Student: A tryptophan stands out at this site, with a histidine and several acidic residues nearby. The target is a phosphotyrosine protein phosphatase I domain-containing protein from Candidatus Uhrbacteria bacterium.

Its sequence is: MGMKILTMCAFGKNRSRYLAEYLEKKGYDTDFAGVCQDHDEVQEKIDVADVIIAVHPDIKEQLQLWYDVKQKMIIGLNVEDRPEVVLPEGKTLDGEAWGDFQEKEVYPKLIKDIEERLK

The starting minibinder, 75 residues long, is: NDEEMLEKLKEAHRQLREKVKETGGNKEVKELFKELMVGWFFWMRAKKTGDEKAKKEAVEELKEVFKKKKKILKQ

Predicted starting complex, target first:
Amino acid sequence: MGMKILTMCAFGKNRSRYLAEYLEKKGYDTDFAGVCQDHDEVQEKIDVADVIIAVHPDIKEQLQLWYDVKQKMIIGLNVEDRPEVVLPEGKTLDGEAWGDFQEKEVYPKLIKDIEERLK
Amino acid sequence: NDEEMLEKLKEAHRQLREKVKETGGNKEVKELFKELMVGWFFWMRAKKTGDEKAKKEAVEELKEVFKKKKKILKQ
């Protein structure tokens, strides 16, 4: 029986999904969620997980405030993707351009950070 | 004041979570609960980054959540 990993971000659409897919390709049993998604659905995923990976310190804090995490291991990463933080001042991206930015600039930081923690 | 807002958020979270259970997952209640969590998320982020405009917007959104909560809890 393998260890179940739950990756978490704010809305469960970008950072946590990407990281879960990466780890799945590495052979881990994974799922993903967002702290702002349906409470009961998220709690069920937490209950079955053995390890939780929160992609940002704010996500880790909200996870512990909003859910019953019991004594599960929570690994905290520090990967930001807010436009006002990661883009030049006054610049915005939308649609496919924003998706390309995440693939090129945000997701590699996720991989780097998790690989350091897996060592 | 931030401590007062945090206490309101904690109480609203507890109340809405209980109401979701009480109503067997009523859609209106679950949607309001989600609005609370989303508003709380942006309020905290604005606070930590010092973004006063975003903080004011989050507070206004949360005031609407608290009004809706009051109506729903009376049902």

How do they meet?

Tutor: The structures are computed, so every effect on binding is a prediction, not a measurement. That target tryptophan, Trp66, lies against the binder's His13, Met37 and Trp40. The binder's second helix supplies most of the interface, from Lys30 to Lys48. Each mutant is compared with the incumbent, the best design so far.

Student: What does R45K do in the second helix?

Tutor: Predicted binding is essentially unchanged, so the starting design stays. Arg45 pairs with the target's Glu84 and rests against its like-charged Arg82. Lysine still touches Arg82 but pairs with the target's Asp58 and Glu80, apparently an even trade.

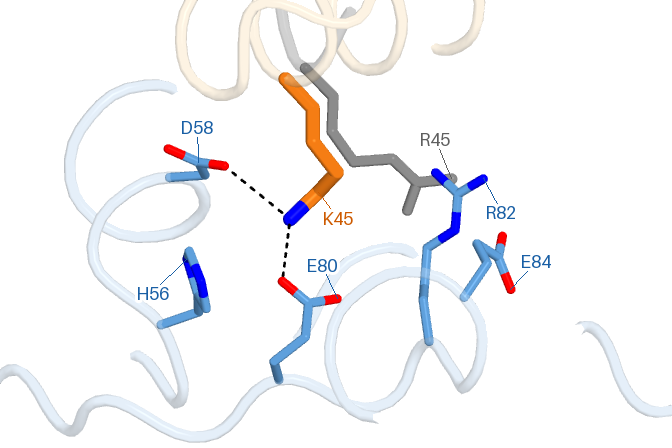
R45K, with the old side chain gray, the new one orange, and target His56, Asp58, Glu80, Arg82 and Glu84 blue. In every panel, a dashed line is a polar contact in that particular model; some don't hold up in repeat predictions, and the text doesn't count them.

Student: And F42Y, a turn earlier?

Tutor: The mutant is about as likely to bind, by the model, and is not kept. Phe42 sits against the target's Phe11, while the more polar tyrosine only grazes it.

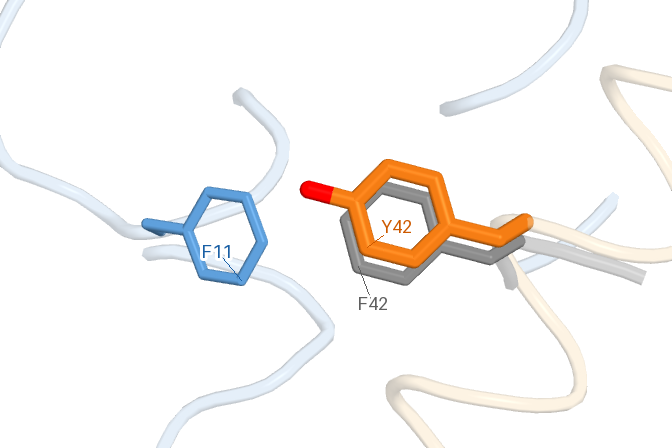
F42Y beside target Phe11.

Student: What about F42L?

Tutor: Again predicted binding is unchanged, and phenylalanine stays. Leucine makes no lasting target contact, and the binder's Met44 leaves the target's Glu61. This suggests that the ring at 42 contributes little.

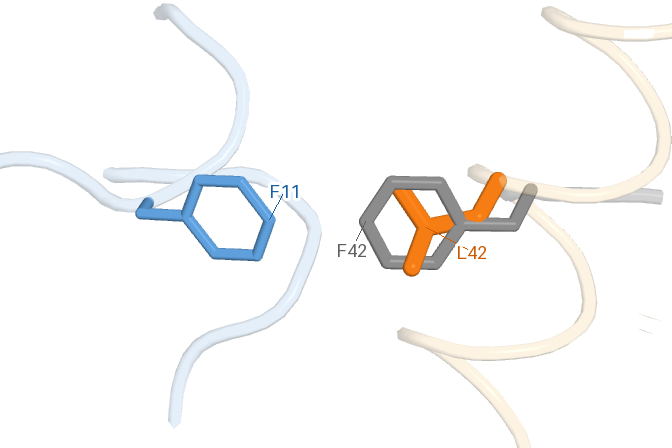
F42L with target Phe11.

Student: How does K30I fare, near the start of that helix?

Tutor: It is predicted to bind more weakly and is dropped. Lys30 forms a salt bridge with the target's Asp38, which isoleucine cannot do. That loss is a plausible cause, but the mutant's placement is too uncertain to read its contacts.

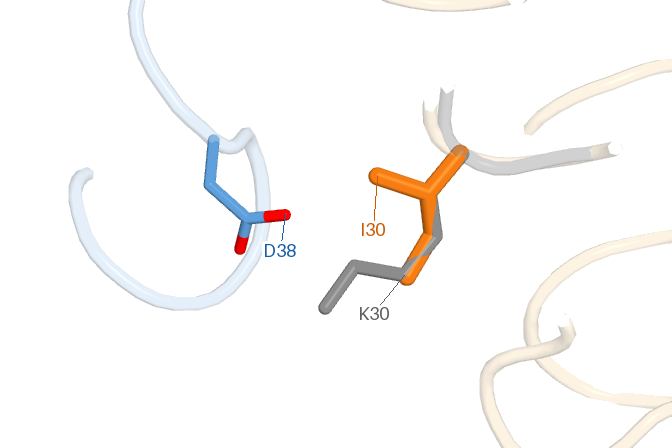
K30I laid onto the earlier design's pose, beside target Asp38.

Student: Suppose K30R and F33H come together on that helix?

Tutor: Predicted binding is improved, and this mutant becomes the incumbent. Arg30 keeps the bridge to the target's Asp38 and also reaches Asp40, while His33 lies against the target's His39 as phenylalanine does. The binder's Met44 and Lys48 gain packing against the target's Gln62 and Asp58, respectively. Arginine's broad charged tip may suit clustered acids, but neither swap can be credited alone.

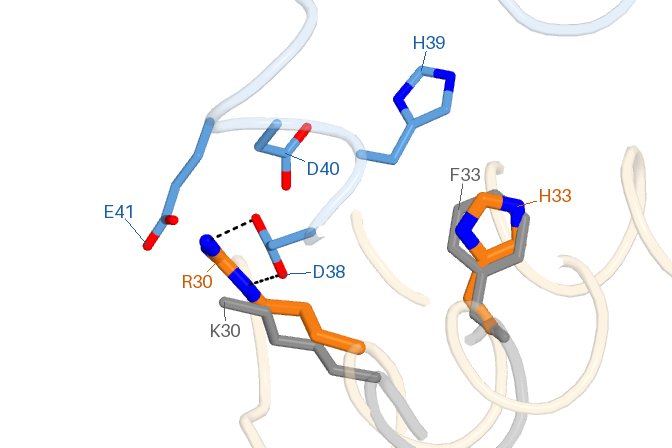
K30R and F33H with target Asp38, His39, Asp40 and Glu41.

Student: What happens with T49E, at the helix's other end?

Tutor: This mutant is predicted to bind far more tightly and takes over as incumbent. Thr49 only brushes the target's Arg82 and Glu84, whereas glutamate forms a salt bridge with Arg82. That attraction seems to outweigh having the target's negative Glu80 nearby. Elsewhere, binder Met44 gains contact with target Leu65, and binder Lys48 loses its packing against target Asp58.

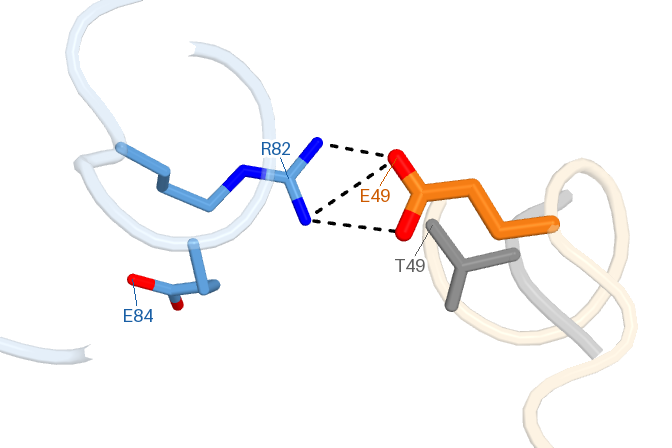
T49E with target Arg82 and Glu84.

Student: And R45A?

Tutor: Predicted binding is sharply reduced, so Arg45 stays. Despite their like charges, arginine lies against the target's Arg82, which alanine hardly reaches. The binder's Val38 also loses the target's Phe11. Since lysine is tolerated in the starting design, position 45 probably needs length, positive charge or both.

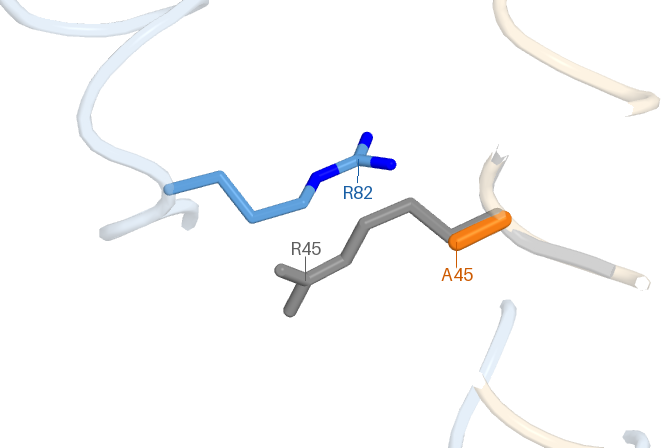
R45A beside target Arg82.

Student: What does K34Q do, also in the second helix?

Tutor: It leaves predicted binding about level and is not adopted. Lys34 leans on the target's Cys36 and Gln37. Glutamine keeps the Gln37 contact and hydrogen-bonds to the Cys36 backbone, while binder Met44 slips off target Gln62.

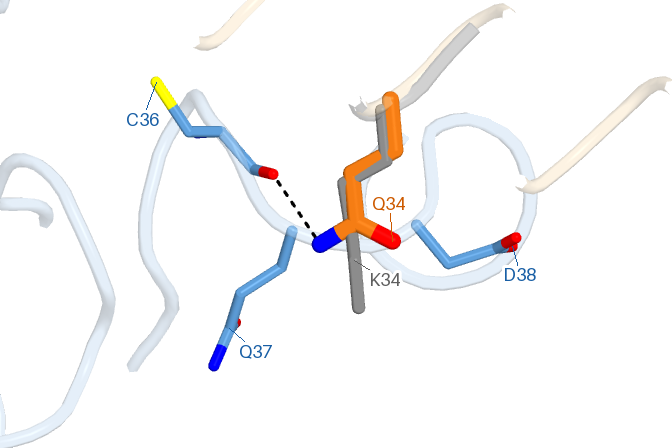
K34Q with target Cys36, Gln37 and Asp38.

Student: How about M37L, in the middle of that helix?

Tutor: By the model, it is more likely to bind, making it the new incumbent. Met37 touches the target's Cys36, His39 and Trp66, and leucine keeps His39 and Trp66. In the binder's first helix, His13 gains packing against His39 and a hydrogen bond to the Trp66 backbone, while Arg17 loses its hydrogen bond to His39 and its salt bridge to target Asp40. The less flexible leucine may seat the binder better around the target's rings.

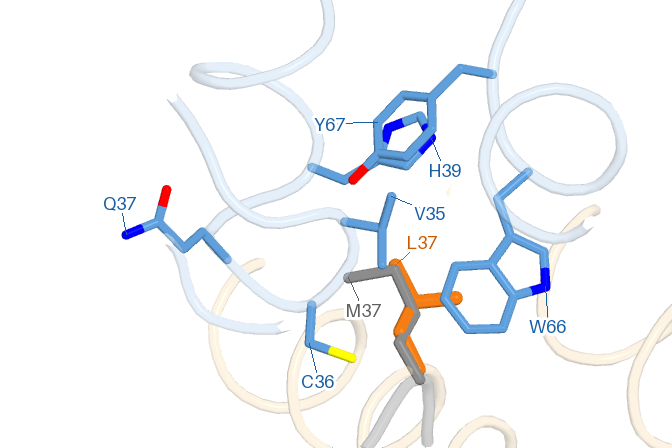
M37L with target Val35, Cys36, Gln37, His39, Trp66 and Tyr67.

Student: And V59I, in the binder's third helix?

Tutor: Predicted binding is unchanged, as is the incumbent. Neither valine nor the slightly larger isoleucine keeps in contact with the target.

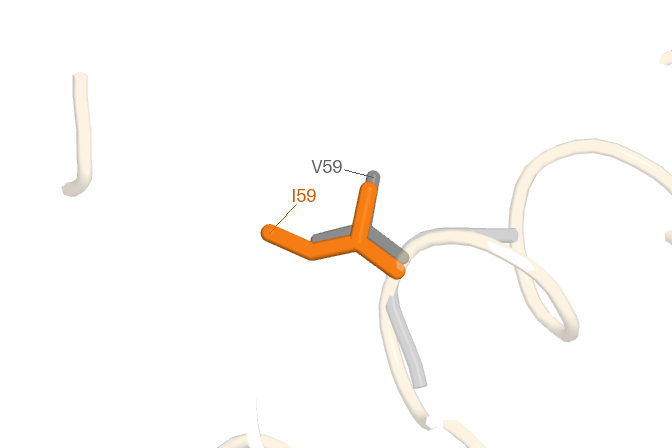
V59I, with no target residue close enough to be drawn.

Student: What comes of E49Y?

Tutor: The mutant is less likely to bind, by the model, so Glu49 remains. Tyrosine replaces the salt bridge to the target's Arg82 with a hydrogen bond and rests against both Arg82 and Val85. Binder Lys48 gains packing against target Asp58 but loses its bridge to Glu61, and binder Trp40 leaves target Leu65. With threonine and tyrosine both trailing glutamate, negative charge seems to matter here.

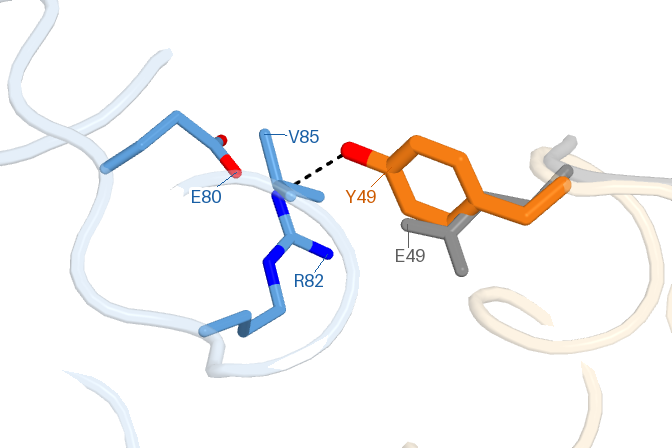
E49Y with target Glu80, Arg82 and Val85.

Student: What if K34Q and V59I are combined?

Tutor: Together they are predicted to bind about as tightly as the incumbent, and neither is kept. Gln34 touches the target's Gln37, like lysine, and adds the hydrogen bond to the Cys36 backbone. The binder's Ile59 still has no settled target contact.

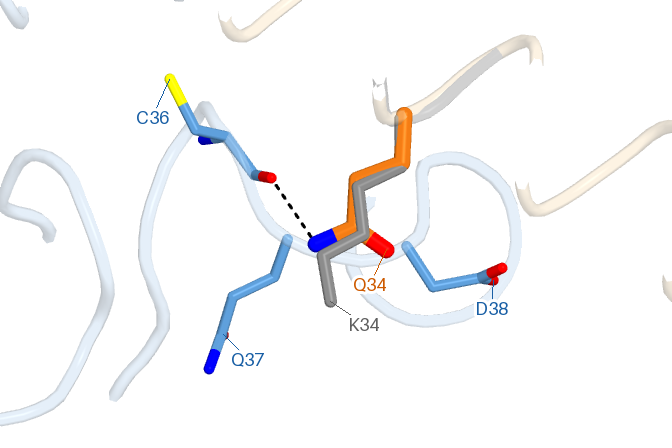
K34Q in the double mutant, with target Cys36, Gln37 and Asp38.

Student: How does V38F fare, back in the second helix?

Tutor: Predicted binding is reduced, and valine stays. Val38 nestles against the target's Cys36, whereas phenylalanine meets the target's Phe11 instead, and binder Lys34 picks up target Asp38. The ring may be too bulky for the space beside Cys36.

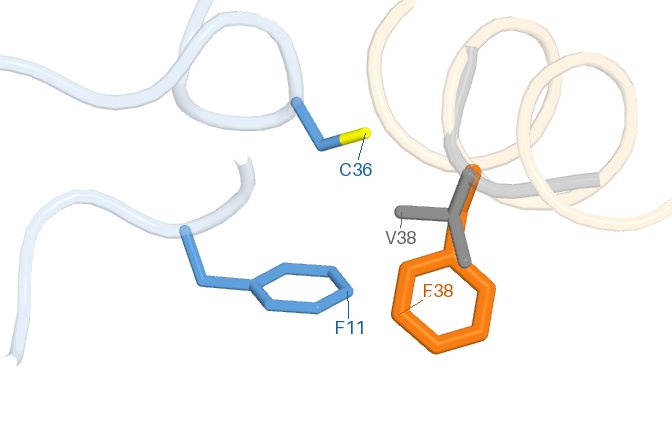
V38F with target Phe11 and Cys36.

Student: And K34Q alone, on this incumbent?

Tutor: Predicted binding holds steady, so Lys34 stays. Glutamine again retains the target's Gln37 and bonds to the Cys36 backbone, while binder Trp40 loses target Leu65. The new hydrogen bond may merely replace one made with water.

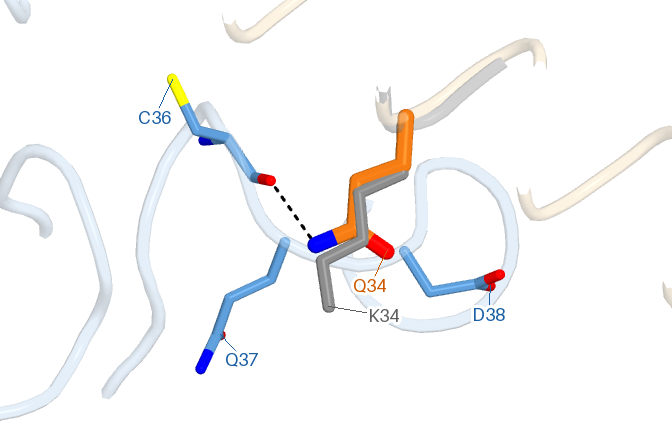
K34Q beside target Cys36, Gln37 and Asp38.

Student: What does the R30L swap do?

Tutor: That mutant is predicted to bind far more weakly and is set aside. In the incumbent, Arg30 forms salt bridges with the target's Asp38, Asp40 and Glu41, while leucine only skims Asp38. Together with the isoleucine result, this suggests that the acidic patch calls for a positive partner.

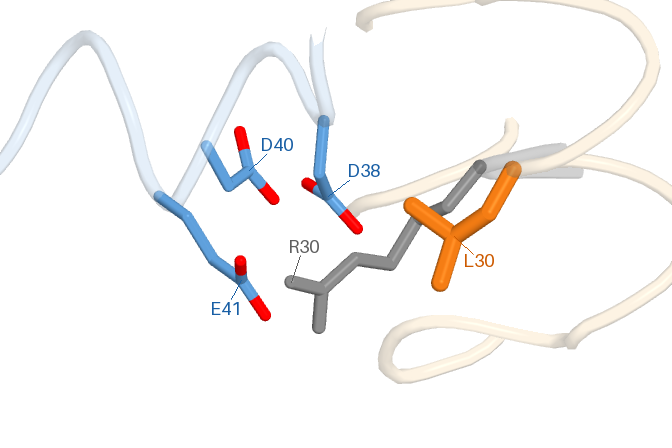
R30L with target Asp38, Asp40 and Glu41.

Student: And M44S, further along that helix?

Tutor: By the model, it is about equally likely to bind, and the incumbent stands. Met44 lies across the target's Glu61, Gln62 and Leu65, and the small serine holds none of them. The contacts do not explain why that costs so little.

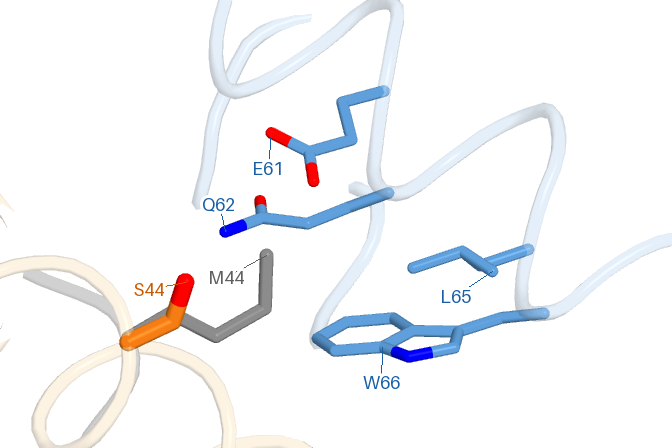
M44S with target Glu61, Gln62, Leu65 and Trp66.

Student: Which design comes out best?

Tutor: The one carrying K30R, F33H, M37L and T49E. It is predicted to bind far more tightly than the start, with a confidently modeled interface.

Its sequence is: NDEEMLEKLKEAHRQLREKVKETGGNKEVRELHKELLVGWFFWMRAKKEGDEKAKKEAVEELKEVFKKKKKILKQ

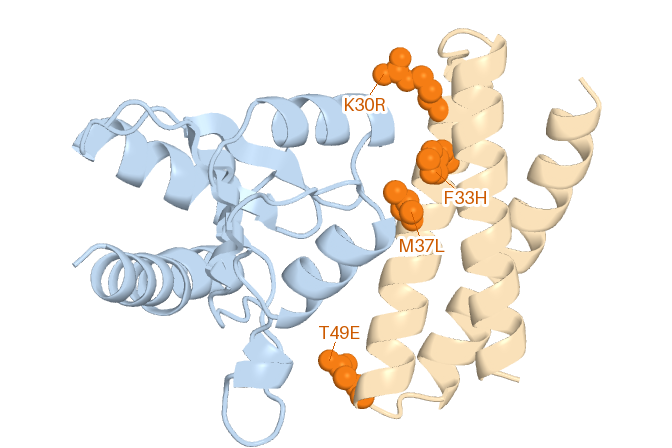
The final complex, with the target pale blue, the binder pale orange and the side chains that differ from the start as orange spheres.

Student: So what does this target want from a binder?

Tutor: The predictions favor a helix with complementary charges at both ends: arginine at 30 for the target's Asp38, Asp40 and Glu41, and glutamate at 49 for its Arg82. Between them, they favor leucine at 37 against the target's His39 and Trp66, a compact valine at 38 against its Cys36, and a long, positive side chain at 45. The binder's His13, Trp40, Phe41 and Lys48 also line the interface, though no swap tests them, while positions 34, 42, 44 and 59 tolerate the changes tried. The choices to avoid, by the model, are an aliphatic side chain at 30, a bulky ring at 38, a stub like alanine at 45, and loss of the negative charge at 49.